Researcher: The target is aspartate ammonia-lyase from Pseudomonadota: MASQKEKYHKGMSGEYAVASELHRRLISASVTYGNYKSADVIAFSDKSEKSVIIEVKTTSKNKWVVGSSKLPPPSQKPWVFVHMPEDLNACPRFFVFTQSELHDLLEPIENEYYRKFKEKHGEDYGSRAGVVNLNLKQALPFENKWKTLLSQLAG

The starting design is a 68-residue minibinder: GAAEVRRLFERYVKAFAAFERALFAYFDADPEQRKRDQRAERKALRKSNRIVRRLKRAVEEHQRALAQ

How does it sit?

Modeller: Every structure and effect on binding here comes from prediction, not laboratory measurement. The binder's first helix lays F9, Y12, F16 and F19 along target S30, T32 and Y33, then L23, F24 and F27 against the target helix around Y8. Its second helix crosses the target strands bearing I42 and I53.

Researcher: Binder F27 touches target Q4, K5 and Y8, and L66 touches target K50. Is F27Y/L66W beneficial, detrimental or neutral?

Modeller: Detrimental, by prediction. W66 keeps target K50, but Y27 loses target Y8. The added hydroxyl may fit poorly, though either mutation could be responsible.

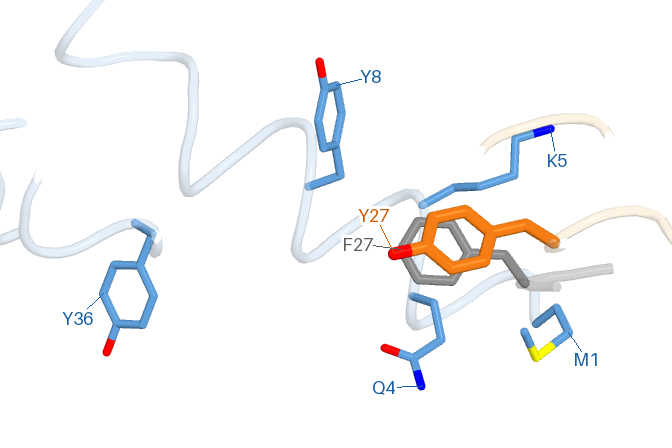
F27Y near target Q4, K5 and Y8, with the old side chain gray, the new one orange and target residues blue. Each close-up shows one of several predicted models, with close polar atoms joined by dashes; the discussion ignores those that don't recur across predictions.

Researcher: Binder F16 rests on target M12 and Y33, and Y26 on target M1. Which way does affinity move with F16L/Y26K?

Modeller: Downward, in the model. No reliable pose emerges, so contacts cannot tell us which ring is missed.

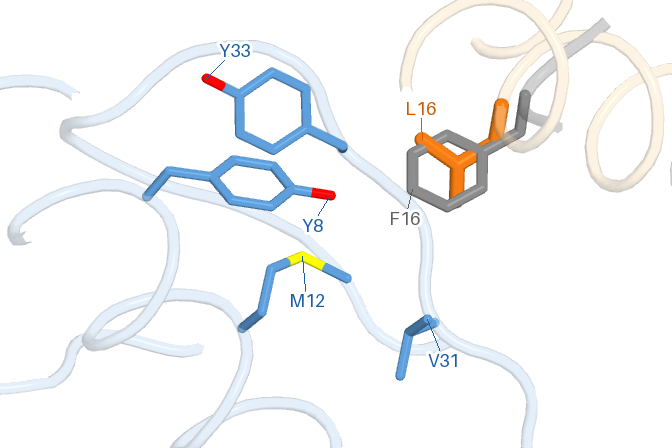
F16L, laid onto the parent's pose, near target M12 and Y33.

Researcher: L45, in the binder's second helix, meets target Y33. Does L45F enhance binding?

Modeller: No, predicted binding is about the same, so the parent stays. The ring also reaches target G34, but extra contact with this loop seems to add little.

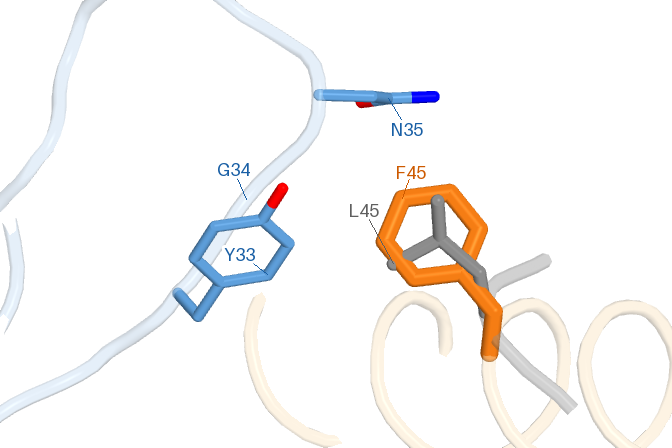
L45F beside target Y33, G34 and N35.

Researcher: F27L/L45E replaces the ring on target Q4, K5 and Y8 and the leucine on target Y33. It would impair recognition: true?

Modeller: Not true; modelled recognition holds roughly steady. L27 touches target M1, Q4 and K5, while E45 only grazes target Y33. Both positions appear tolerant, though contacts shift elsewhere too.

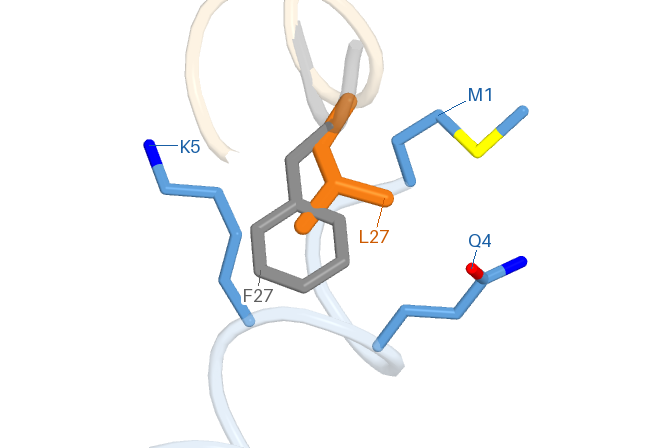
F27L near target M1, Q4 and K5, with the parent laid onto the new pose.

Researcher: Binder F24 lies against target Y8 and H9. Does F24L improve affinity?

Modeller: No, computed affinity is steady. L24 merely brushes target H9, suggesting that this ring is dispensable.

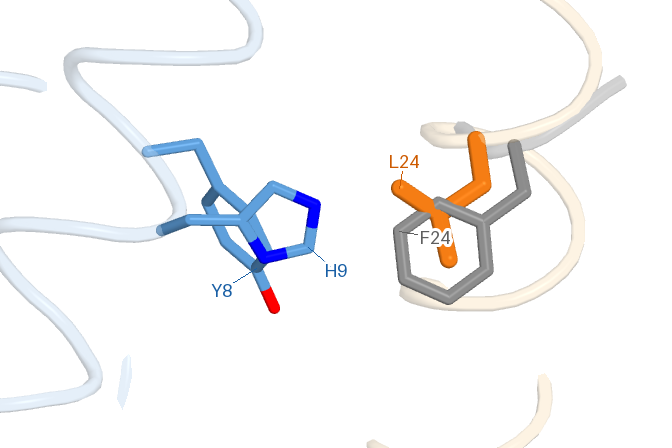
F24L beside target Y8 and H9.

Researcher: Binder L23 also contacts target Y8. What would you expect L23I to do to binding?

Modeller: Probably strengthen it, by prediction, and this becomes the parent. I23 still meets target Y8, perhaps fitting better with its branch nearer the backbone. Binder R6 gains a salt bridge to target D46, but so it does in neutral variants, leaving the improvement unexplained by contacts.

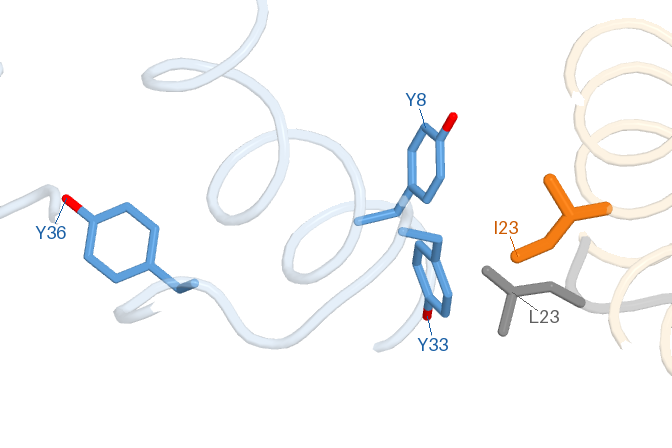
L23I near target Y8, Y33 and Y36.

Researcher: In this parent, R6 touches target F44 and pairs with target D46 and E49. Binder Y12 contacts target S30 and T32 and hydrogen-bonds to the target's V31 backbone. How would you label R6E/Y12E?

Modeller: Strongly detrimental, the model says. E6 keeps target F44 without the salt bridges, and E12 just bonds to target S30. Repulsion between E6 and the target's acids is plausible, as is a cost from the lost ring.

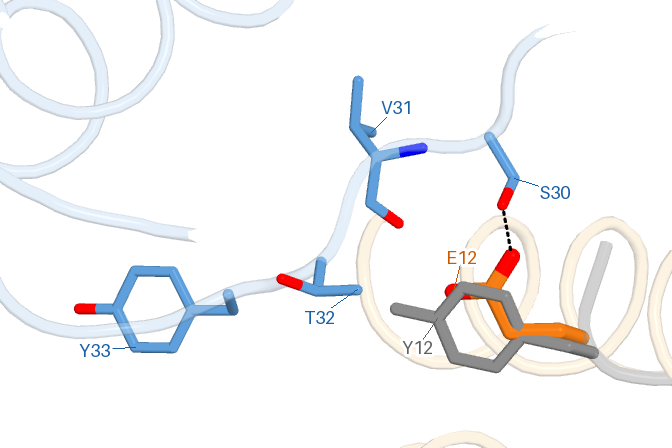
Y12E beside target S30, V31 and T32.

Researcher: Binder F16 now nestles among target M12, V31, T32 and Y33. Where does affinity go with F16L alone?

Modeller: Sharply downward in the prediction, with no dependable placement of the binder. Leucine is hydrophobic too, but probably cannot span these residues as a broad, flat ring does.

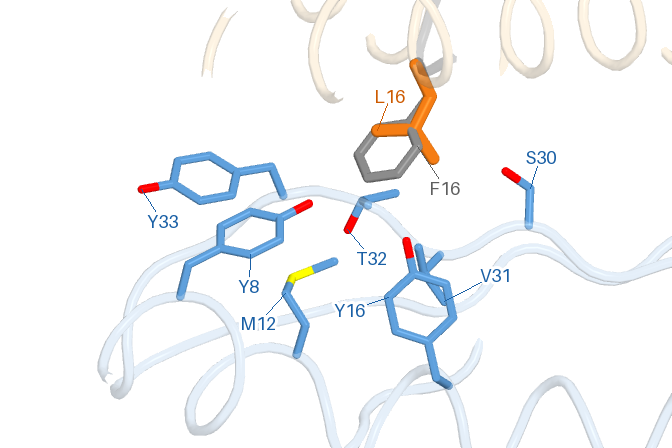
F16L among target M12, V31, T32 and Y33.

Researcher: Binder Y26 touches target M1 and hydrogen-bonds to target Q4, while Q63 bonds to the target's S51 backbone. Does Y26N/Q63M enhance binding?

Modeller: No, it reduces predicted binding. N26 hardly reaches target Q4, and M63 lies against target K50 and S51 without the hydrogen bond. Either loss could matter.

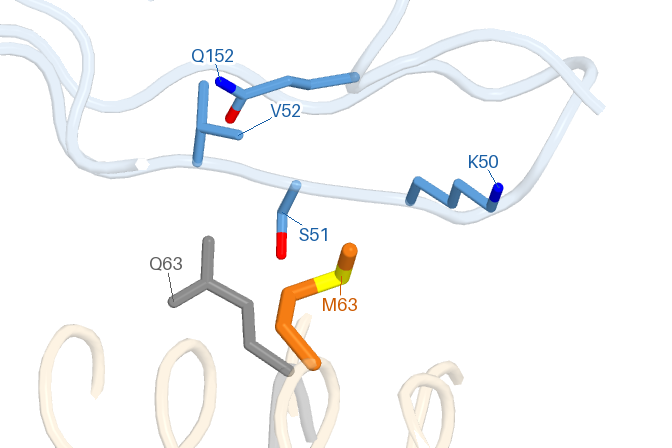
Q63M near target K50, S51 and V52.

Researcher: Binder F19 sits against target Y8 and Y33. Is it true that F19V would impair recognition?

Modeller: True, modelled recognition suffers badly, and the pose is uncertain. Valine is probably too short to bridge the two tyrosines.

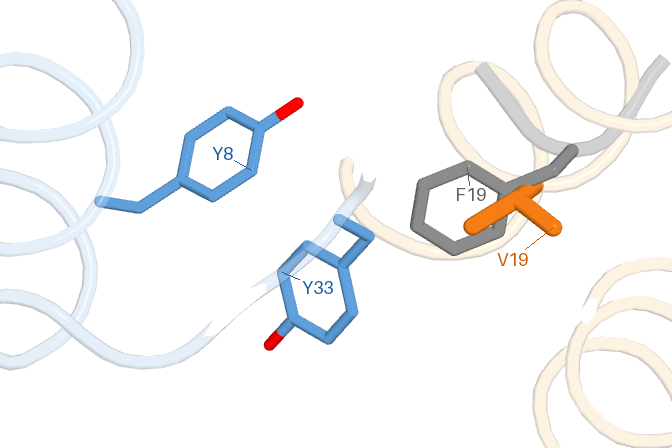
F19V with target Y8 and Y33.

Researcher: Binder V5 leans on target F44. Can you tell me whether V5A improves affinity?

Modeller: No, predicted affinity drops steeply, and no trustworthy pose remains. This small hydrophobic contact may secure the start of the first helix.

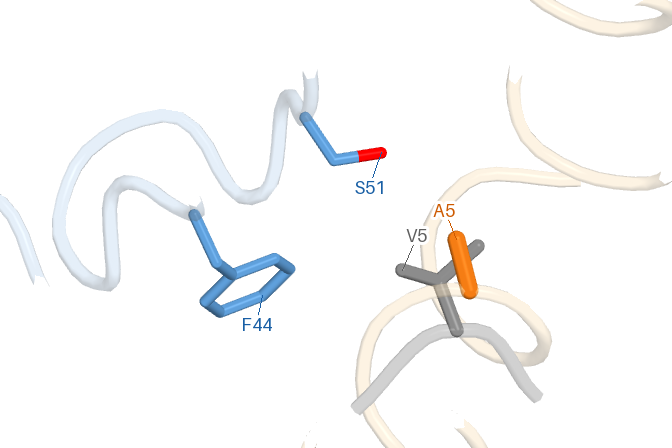
V5A near target F44 and S51.

Researcher: R6M/I23Y replaces the arginine paired with target D46 and E49 and the isoleucine on target Y8. What should happen to binding?

Modeller: It is expected to weaken greatly. Without a credible pose I can only infer why: methionine cannot form salt bridges, and tyrosine may crowd target Y8.

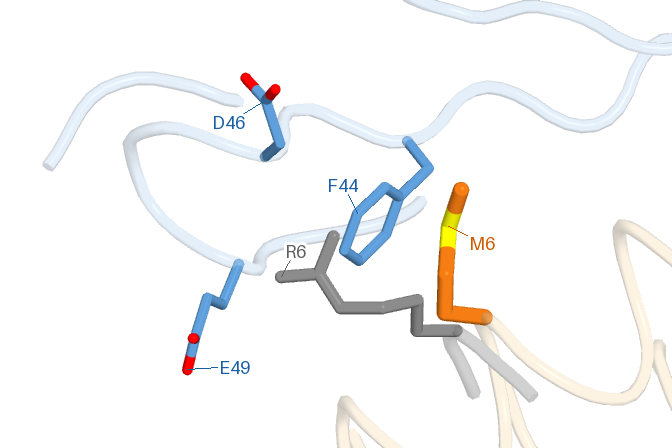
R6M beside target F44, D46 and E49.

Researcher: Binder E20 hydrogen-bonds to target Y8 and Y16, a turn from where F16 covers target M12 and V31 through Y33. Which label fits F16N/E20P?

Modeller: Highly detrimental, as computed, with no settled pose. Asparagine removes the ring, and proline probably disturbs the helix besides giving up those bonds.

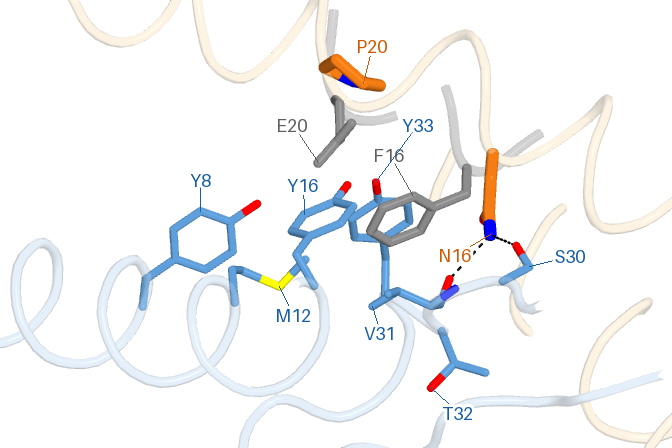
F16N/E20P near target Y8, M12, Y16 and Y33.

Researcher: Binder Y12 lies along target S30 to T32, and V59 on target S51, V52 and I53. Which direction does affinity take with Y12H/V59I?

Modeller: Upward, by prediction, and both mutations carry forward. H12 keeps target T32 and the bond to target V31, adding a hydrogen bond to target S30. I59 touches target S51 and I53. A compact polar ring may suit this polar stretch, but neither mutation is tested alone.

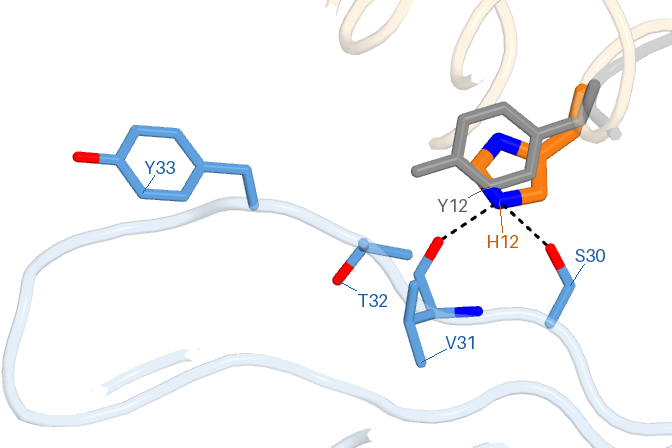
Y12H beside target S30, V31 and T32.

Researcher: F16L/E20K changes the ring on target M12 and V31 through Y33, and the glutamate bonded to target Y8 and Y16. Does it enhance binding?

Modeller: No, modelled binding is much reduced. L16 retains only target V31, and K20 bonds only to target Y16. Given the result for F16L alone, losing the ring could suffice.

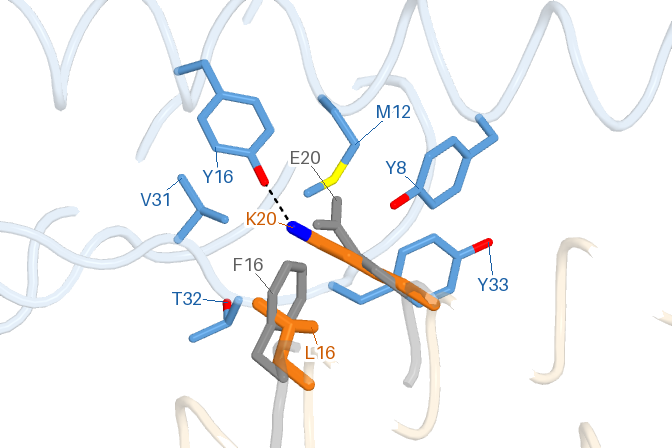
F16L/E20K near target Y8, M12, Y16 and V31.

Researcher: Binder F19 still spans target Y8 and Y33. F19E would impair recognition: true or false?

Modeller: True, and severely, in the prediction. E19 keeps target Y33 but loses target Y8. Together with F19V, this suggests a need for a large nonpolar side chain reaching both.

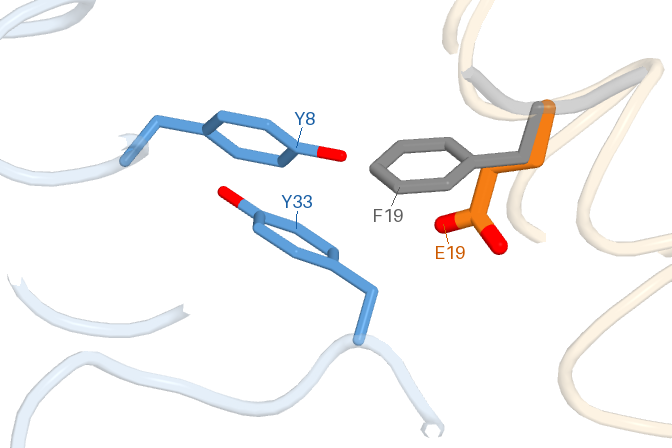
F19E with target Y8 and Y33.

Researcher: With binder V5 on target F44, and F16 on target M12 and V31 through Y33, does V5I/F16I improve affinity?

Modeller: No, computed affinity falls a long way. I5 still meets target F44, whereas I16 only skims target S30, V31 and Y33. The missing ring is the likelier cause, though V5I may contribute.

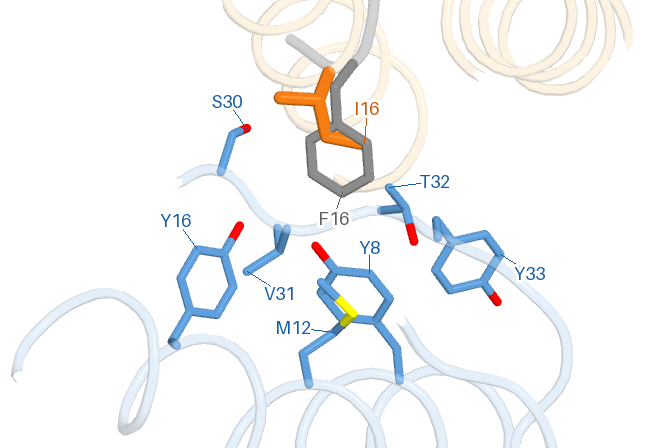
I16 from the F16I mutation among target M12, S30, V31 and Y33.

Researcher: In the binder's second helix, E41 has no consistent target contact and E60 scarcely meets target I53. What do you expect from E41M/E60R?

Modeller: Stronger predicted binding, making this the parent. M41 still has no steady partner, while R60 settles against target I53. Arginine's long aliphatic stem may cover that isoleucine, though removing either negative charge could also help.

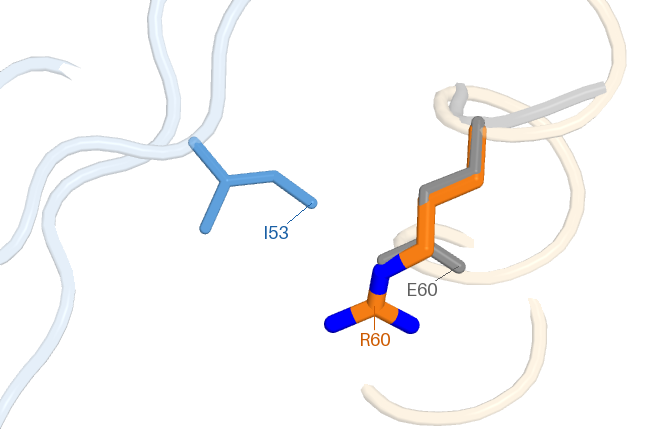
E60R beside target I53.

Researcher: Binder F9 covers target S28, A29, S30, I42 and F44, while H62 grazes target E49. Is F9A/H62Y beneficial, detrimental or neutral?

Modeller: Very detrimental, the model predicts. A9 keeps only target F44, and Y62 remains marginal. Binder R6 also loses its bridge to target D46, and H12 its bond to target V31. Removing the ring probably loosens this whole region, although H62Y is not separately tested.

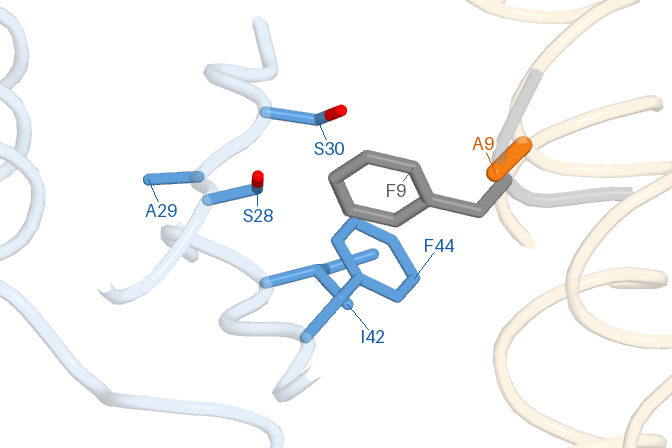
F9A near target S28, A29, S30, I42 and F44.

Researcher: Which design comes out best overall?

Modeller: The one carrying Y12H/L23I/E41M/V59I/E60R, predicted to bind far better than the start, with a confidently modelled interface: GAAEVRRLFERHVKAFAAFERAIFAYFDADPEQRKRDQRAMRKALRKSNRIVRRLKRAIREHQRALAQ

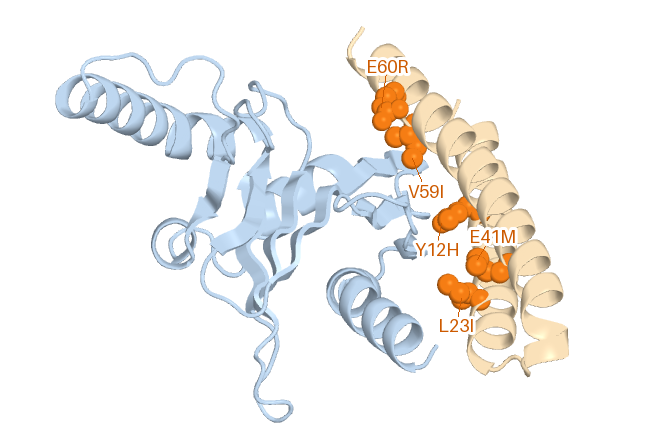
The final complex, with the target pale blue, the binder pale orange and side chains that differ from the start as orange spheres.

Researcher: So what does this target want from a binder?

Modeller: The predictions favor a row of phenylalanines on the first helix: F16 against target M12 and V31 through Y33, F19 across target Y8 and Y33, and probably F9 over the target strands. Around them they favor valine at 5 on target F44 and isoleucine at 23 on target Y8.

Paired mutations give less certain support to arginine at 6 beside target D46 and E49, histidine at 12 bonding to target S30 and V31, and glutamate at 20 bonding to target Y8 and Y16. The same holds for binder I59 and R60 over target I53.

Binder positions 24, 27 and 45 accept some substitutions without predicted gain. The changes to avoid are shrinking the central rings or V5 and, more tentatively, removing the positive charge at 6 or putting proline into the first helix.